Designing a nanobody against ribosomal protein bS6

How does a binder grip a surface that is both oily and positively charged? This site on small ribosomal subunit protein bS6 from Tropheryma whipplei mixes leucines and isoleucines with arginines and lysines, across a helix, strands and nearby loops.

Target sequence: MLGSPLREYELLVSLGSEFEPEAESRVRSLFTPVEPEGVTVKHLDVLGIRKFAYEIKGRNDGVCVVVRFLANAGSIAEIGRQMRLTEDVIRTKLLRVGRK

Starting nanobody (VHH): EVQLVESGGGLVQAGGFLRLSCELRGSDADLLTMAWFRQAPGKEREFVAGMTVDGSTPEFVKGRFTISRDNAKSTVYLQMSSLKPEDTAIYFCARSDDMLFTESSPDFDYWGRGTQVTVSS

Predicted starting complex, target first:
């Protein structure tokens, strides 16, 4: 925590499409445990239901949410743990933003 | 840019022990979802061990070899024990940008060149 630089990330989260009405709140809850530790959510955008190119965990579509946030490396591991503990999340893709 | 560099392979007798290392290098050298795969000549590449970004491995995946990580060194290890001749293969380290666990090789975005493990009778 102390001395660790904050980094900007973009995370694409795909949830089961049955969770669309609660997509924002469900994804927000994945970040709630880590916000006191220095994670700052900058933007959270629900993109809506999207078809997958191929079946994932028995599903052909999912509700996609994009989160832009600041975090240190230790917080990334905890965010991953939160996603692993719920069956709502079908897949993710994590990108580190804007290194020039 | 991230490069995965395996080391620690070699010739070992059956029943022996070996520890493989995979160091990530470059500007994007963070450990994420990591796995080891192997491929023997004439065979398909197969999953050996893996872990999520938080260091967890599903119980049904655990086997004879133990995966571990050291985030400070950007390094993943494979502890191999009770080695058998059929363990002879090239062992590859891989990273996925998905934070969830996967055993599927197409889901891995970055691969090392591999390290040879040869187990003699």
């Amino acid at each position: 925590m102390l001395g660790s630089p904050l980094r900007e990330y973009e995370l694409l989260v795909s949830l089961g499409s049955e969770f669309e009405p609660e997509a924002e709140s469900r994804v927000r809850s994945l970040f709630t445990p880590v916000e006191p530790e220095g994670v700052t959510v900058k933007h959270l955008d629900v993109l809506g239901i999207r078809k997958f190119a191929y079946e994932i965990k028995g599903r052909n579509d999912g509700v996609c949410v994009v989160v832009r946030f600041l975090a240190n490396a230790g917080s990334i591991a905890e965010i991953g743990r939160q996603m692993r503990l719920t069956e709502d999340v079908i897949r993710t893709k994590l990108l580190r933003v804007g290194r020039k | 840019e991230v490069q995965l560099v395996e080391s620690g392979g070699g010739l070992v007798q059956a029943g022996g022990f070996l520890r493989l290392s995979c160091e990530l290098r470059g500007s994007d050298a963070d450990l994420l979802t990591m796995a080891w795969f192997r491929q023997a000549p004439g065979k398909e590449r197969e999953f050996v061990a893996g872990m999520t970004v938080d260091g967890s491995t599903p119980e049904f995946v655990k086997g004879r070899f133990t995966i571990s990580r050291d985030n400070a060194k950007s390094t993943v290890y494979l502890q191999m024990s009770s080695l058998k001749p059929e363990d002879t293969a090239i062992y590859f380290c891989a990273r996925s940008d998905d934070m969830l666990f996967t055993e599927s090789s197409p889901d891995f975005d970055y691969w090392g060149r591999g390290t040879q493990v040869t187990v003699s009778s």

Every structure and binding outcome here is a computational prediction, not a measurement. Residues are numbered sequentially along each chain, without an antibody numbering scheme, and CDR1 to CDR3 are the binder's recognition loops. Each candidate is built on the current lead and compared with it.

1. Problem: Is complex formation favoured or disfavoured by D30G/D97G? Solution: Disfavoured, in the prediction. The binder's CDR1 loses the salt bridge from Asp30 to target Arg7. In CDR3, Gly97 keeps the backbone hydrogen bond to target Leu94, which needs no side chain. The missing charge pair or a floppier loop could be responsible. The starting design remains the lead.

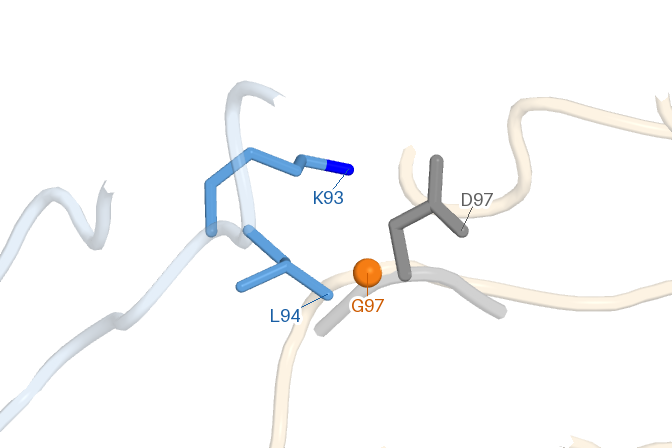
D97G beside target Lys93 and Leu94, with the old side chain gray, the new residue orange and the target blue. Throughout, dashed lines are the polar contacts of just the one model drawn; the description keeps to bonds found in a majority of the models.

2. Problem: What verdict would you give D97L/P106R? Solution: Favourable; predicted binding goes up. Binder Leu97 keeps the backbone bond to target Leu94 and now rests against target Lys93. Also in CDR3, Arg106 reaches target Tyr54, where proline had no lasting contact. Lysine's hydrocarbon stem and tyrosine's ring both offer packing surface, so either substitution may contribute. Both are carried forward.

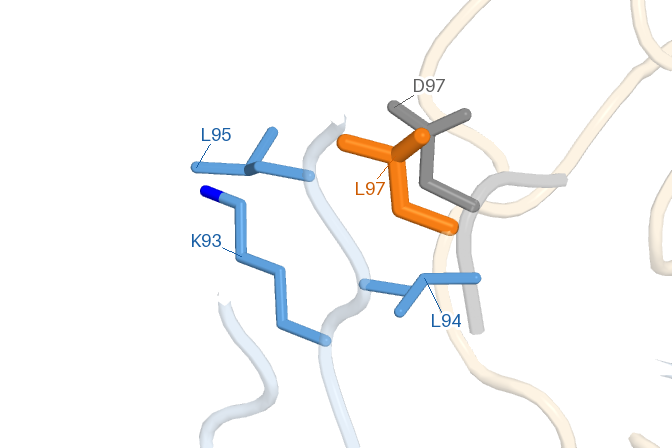
D97L with target Lys93, Leu94 and Leu95.

3. Problem: Is D30Y/D98L favourable or unfavourable for binding? Solution: Strongly unfavourable, as modelled. In the current lead, Asp30 pairs with target Arg7, and Asp98 in CDR3 hydrogen-bonds to the side chain and backbone of target Thr92. The candidate cannot be placed reliably, so blaming the loss of these polar links is an inference.

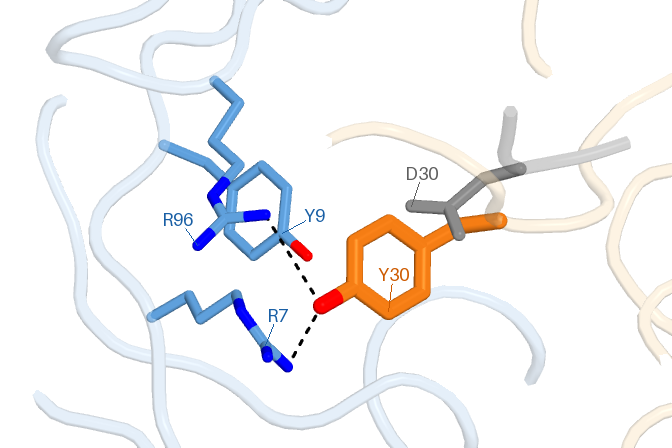
D30Y with target Arg7, Tyr9 and Arg96.

4. Problem: Plainly, does L100V/D107Y help or harm binding? Solution: It harms predicted binding greatly. In CDR3, the shorter Val100 still meets target Met83 and Val89 but gives up leucine's contacts with Arg84 and Arg91. Binder Tyr107 trades a hydrogen bond to target Tyr54 for packing against Tyr54 and Ile56. Either loss could matter.

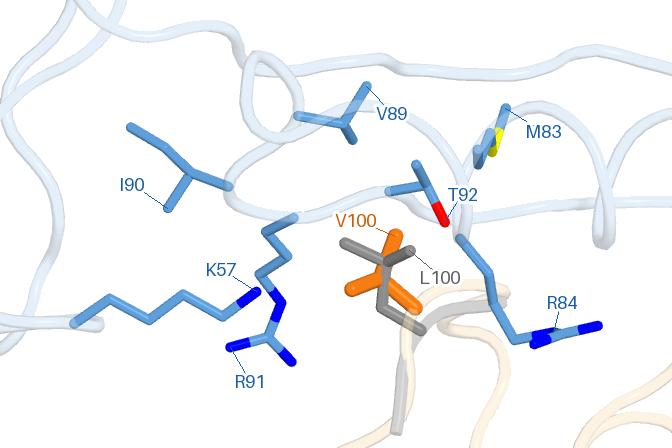
L100V among target Met83, Arg84, Val89 and Arg91.

5. Problem: L97Y/L100A would impair recognition of the target. True? Solution: True; recognition is predicted to suffer badly. No trustworthy bound arrangement emerges. Binder Ala100 is probably too small to cover the target patch around Met83 and Val89, although the new ring at binder position 97 may also interfere.

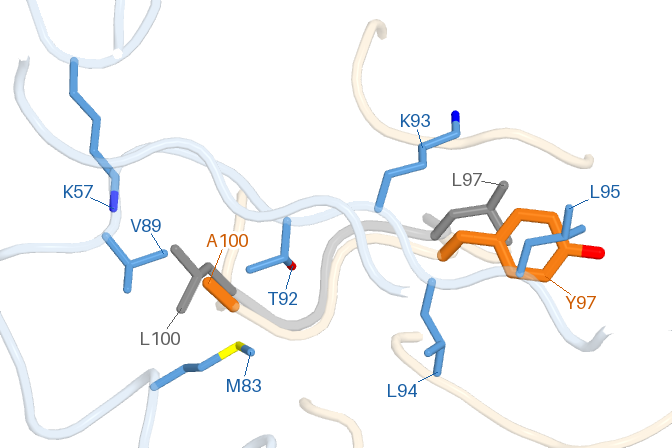
L97Y/L100A with target Met83, Val89, Lys93 and Leu94.

6. Problem: What happens to affinity when D54F/M99K is introduced? Solution: Predicted affinity falls sharply, and the binding geometry becomes uncertain. In the current lead, Asp54 in CDR2 forms a salt bridge with target Arg84, while Met99 in CDR3 nestles among target Leu11, Ile76, Ile79, Gly80 and Leu94. Phenylalanine cannot supply the charge pair, and burying lysine in that oily pocket is probably costly.

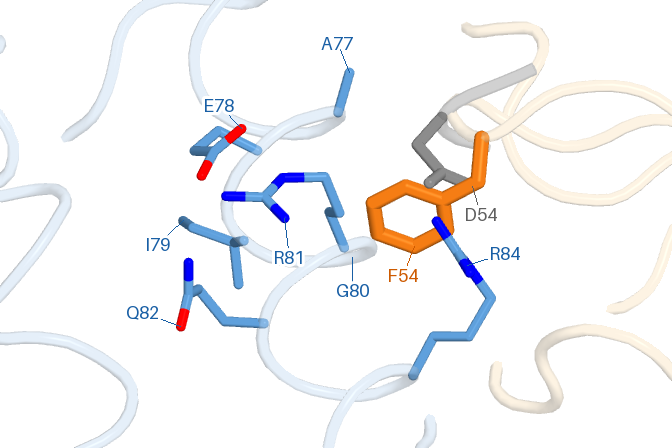
D54F laid onto the earlier design's pose, near target Ala77, Arg81 and Arg84.

7. Problem: Does S56N/D98G favour or disfavour complex formation? Solution: Formation is predicted to be disfavoured. Asn56 in CDR2 lies against target Arg84, as serine did. Binder Gly98, however, only grazes target Thr92 and Lys93, losing aspartate's hydrogen bonds, and its neighbours Met99 and Leu100 shed some contacts. Asp98 may therefore help position the loop.

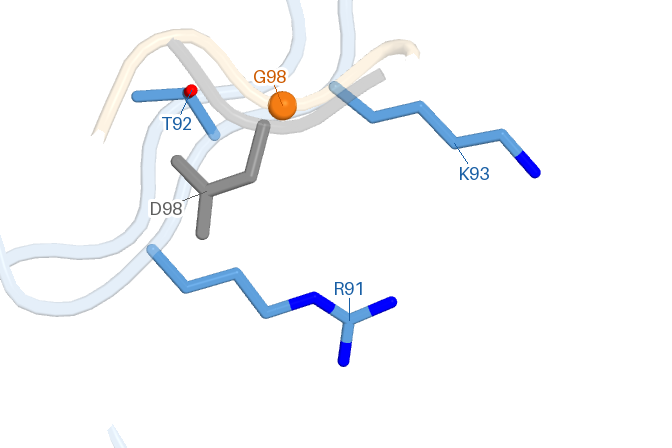
D98G with target Arg91, Thr92 and Lys93.

8. Problem: What is your verdict on S56Y/L100W? Solution: Very unfavourable; computed binding goes far down. Binder Tyr56 still meets target Arg84, but Trp100 lies against target Lys57 and Arg84, abandoning Met83, Val89 and Arg91. Binder Met99 also loses target Leu11 and Ile76. The indole may be too bulky for leucine's place, and new salt bridges elsewhere do not compensate.

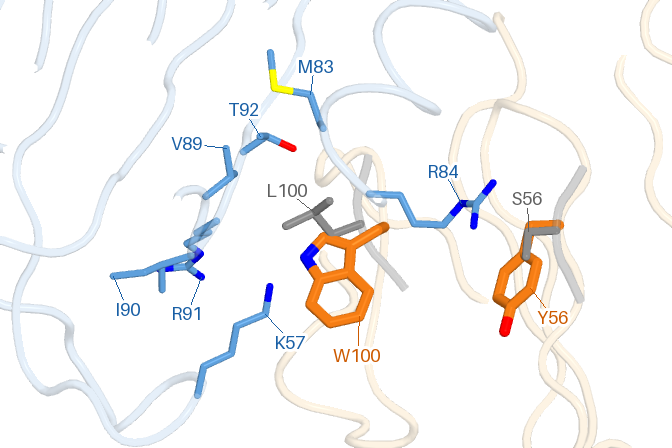
S56Y/L100W with target Lys57, Met83, Arg84 and Val89.

9. Problem: Would you call S27Q/L100N favourable or unfavourable? Solution: Unfavourable for predicted binding. In CDR1, Gln27 loses serine's hydrogen bonds to the target's tail at Arg99 and Lys100. The binder's Asn100 merely brushes the patch that leucine covered, suggesting that a polar amide of similar size is a poor substitute there.

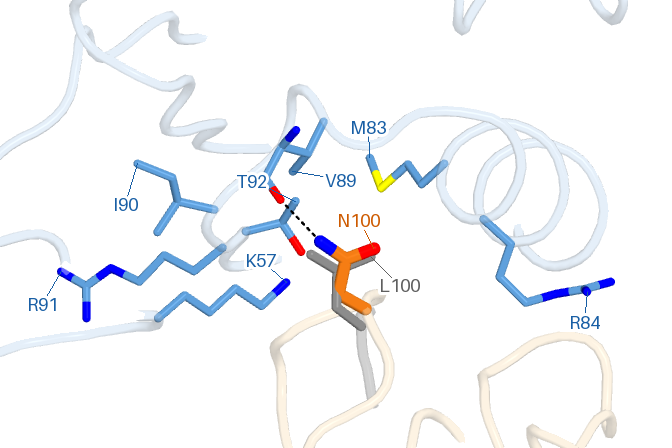
L100N among target Met83, Arg84, Val89 and Arg91.

10. Problem: Does D98Y/R106Y help or harm? Solution: It harms modelled binding severely. With no dependable structure for the complex, the new contacts are unknown. Binder Tyr98 probably cannot reproduce aspartate's close hydrogen bonding to target Thr92, and replacing binder Arg106 may disturb the contact with target Tyr54.

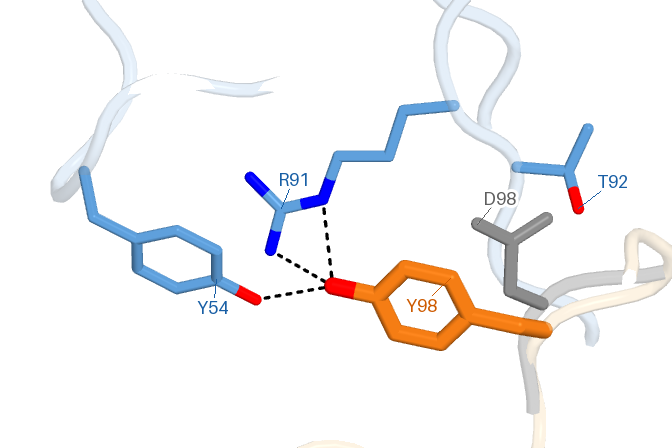
D98Y with target Tyr54, Arg91 and Thr92.

11. Problem: R106K/D107W would impair recognition. True? Solution: True, according to the prediction. Binder Lys106 stays against target Tyr54 and adds a backbone hydrogen bond to it. Binder Trp107 leans on target Ile56 but loses aspartate's hydrogen bond to Tyr54. That makes it the likelier cause, though contacts also shift in CDR2.

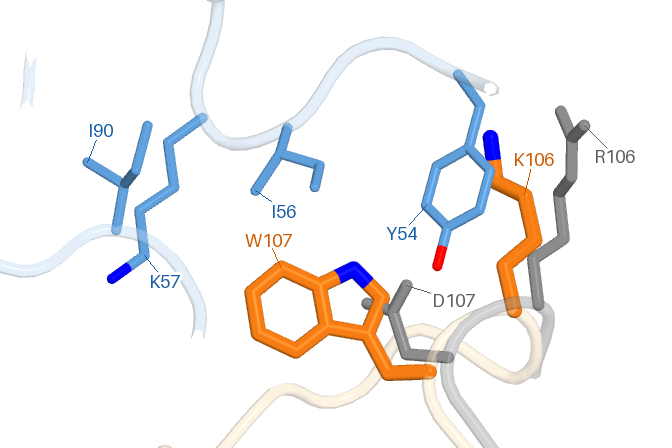
R106K/D107W with target Tyr54, Ile56, Lys57 and Ile90.

12. Problem: How does affinity respond to S56P/L97Y? Solution: Expected affinity falls. Binder Pro56 lets go of target Arg84. Binder Tyr97 keeps leucine's contacts and adds target Leu95, yet nearby Met99 in the binder slips off target Leu11 and Gly80. Extra contact at one position may come at a neighbour's expense.

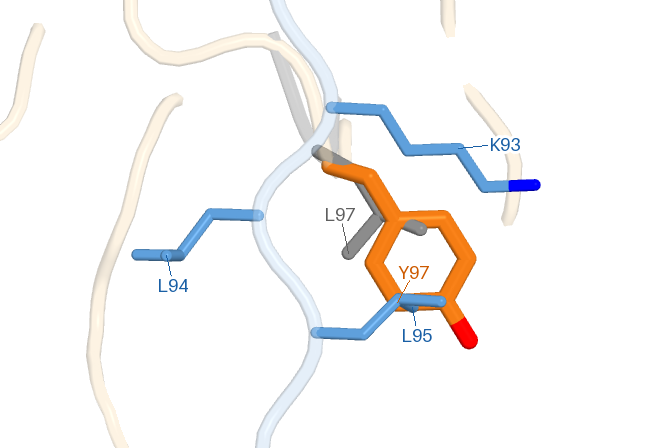
L97Y with target Lys93, Leu94 and Leu95.

13. Problem: Is complex formation favoured or disfavoured by M99L/F101M? Solution: Favoured, as computed. Binder Leu99 retains target Leu11, Gly80 and Leu94 and the backbone hydrogen bond to Thr92, but no longer reaches Ile76 or Ile79. CDR3 position 101 has no lasting target contact before or after. The contacts do not explain the gain, though leucine's lower flexibility might contribute. Both substitutions join the current lead.

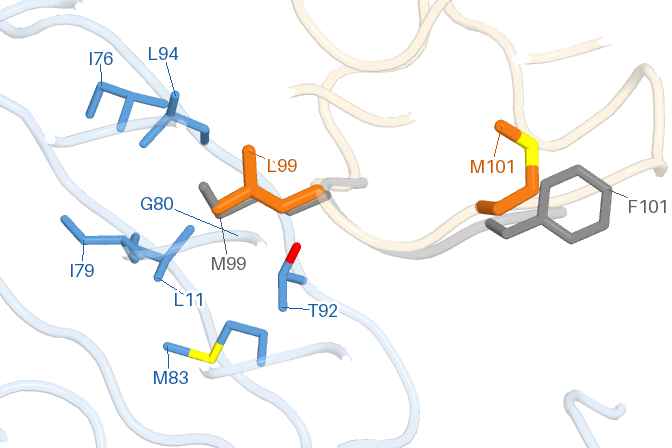
M99L/F101M with target Leu11, Ile76, Gly80 and Leu94.

14. Problem: What verdict does V53A/D107E earn? Solution: Neutral; predicted binding is about flat. In CDR2, Ala53 keeps target Ala77 but loses Ile76. Binder Glu107 preserves the hydrogen bond to target Tyr54 and adds a salt bridge to Arg91, while the binder's Leu97 and Leu100 lose some packing. Gains and losses may cancel, and the current lead stays.

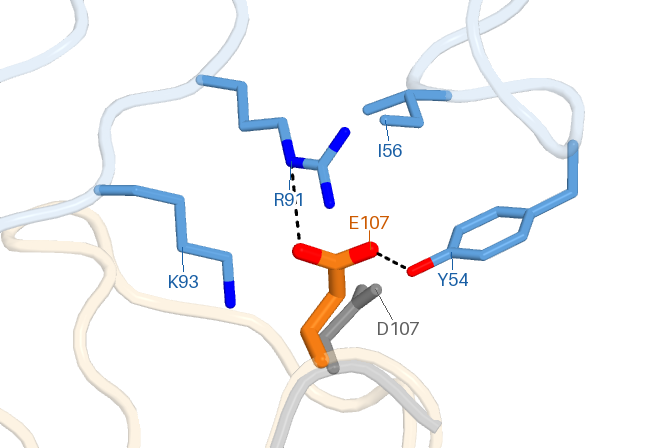
D107E with target Tyr54, Ile56, Arg91 and Lys93.

15. Problem: Is L97W/Y110F favourable or unfavourable for binding? Solution: Unfavourable, in the model. Binder Trp97 meets target Lys93 and bonds to the Leu94 backbone just as leucine does, and CDR3 position 110 makes no persistent contact with either ring. The contacts leave this decline unexplained.

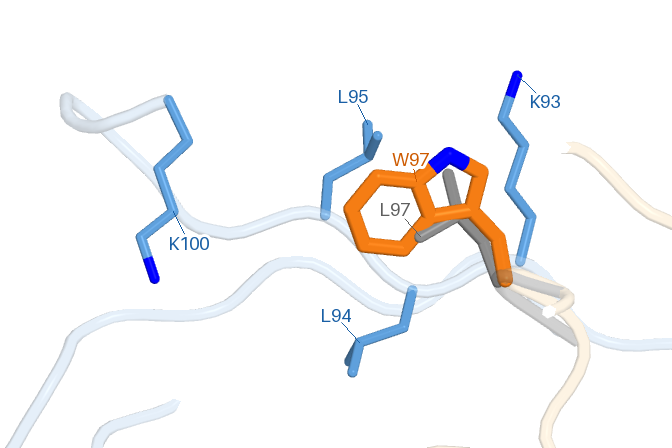
L97W with target Lys93, Leu94, Leu95 and Lys100.

16. Problem: In plain terms, does D28L/D107L help or harm? Solution: It does great harm to predicted binding. Asp28 in CDR1 only skims target Arg96, and leucine there finds no stable partner. Binder Leu107 moves from target Tyr54 to Ile56, forfeiting the hydrogen bond. Removing negative charges near a basic surface may add to the cost.

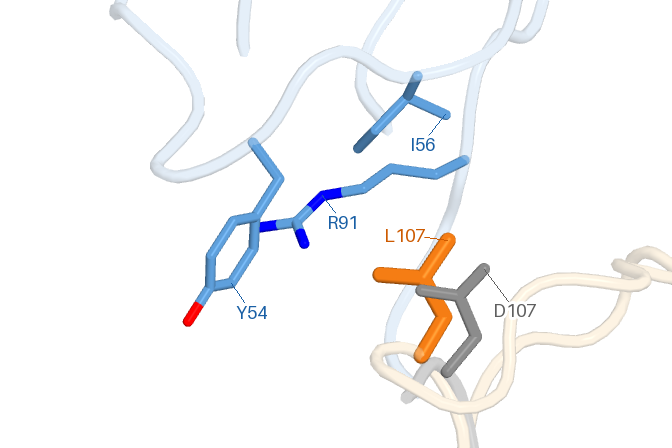
D107L with target Tyr54, Ile56 and Arg91.

17. Problem: L32F/V53T would impair recognition. True? Solution: True; the predicted impairment is large. In CDR1, Phe32 keeps target Leu94 and gains Ile76, while binder Thr53 loses target Ile76 and binder Leu99 loses target Leu94. The ring may crowd its neighbours out, though threonine's polarity could also count.

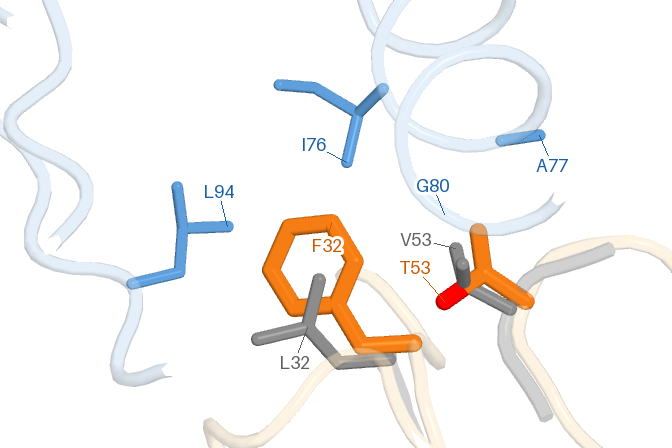
L32F/V53T with target Ile76, Ala77, Gly80 and Leu94.

The best design overall is candidate 13, which carries D97L/M99L/F101M/P106R and is predicted to bind better than the start, with a confidently modelled interface.

Final sequence: EVQLVESGGGLVQAGGFLRLSCELRGSDADLLTMAWFRQAPGKEREFVAGMTVDGSTPEFVKGRFTISRDNAKSTVYLQMSSLKPEDTAIYFCARSLDLLMTESSRDFDYWGRGTQVTVSS

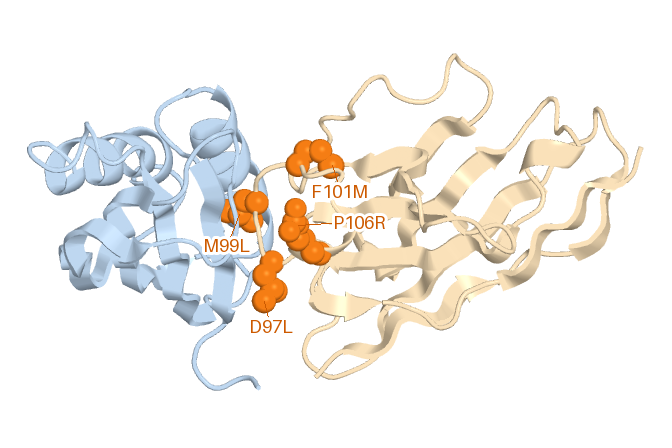
The whole final complex, with the target pale blue, the binder pale orange and side chains that differ from the start as orange spheres.

What does this target want? Because substitutions come in pairs, each preference is an inference. The predictions favour an interface carried by binder positions 97 to 100. Leu97 lies on target Lys93 and pairs its backbone with target Leu94, while Asp98 hydrogen-bonds to target Thr92. Leucine at 99 suits the pocket formed by target Leu11, Gly80 and Leu94, and leucine at 100 covers target Met83 and Val89.

Around this core, they favour binder Asp30 and Asp54 facing target Arg7 and Arg84, modest aliphatic side chains at binder positions 32 and 53, and binder Arg106 plus an acidic residue at 107 beside target Tyr54. In the binder, they argue against aromatic rings at 32 or 97, replacing Asp98, a positive charge at 99, a smaller, bulkier or polar residue at 100, and a hydrophobic or aromatic residue at 107.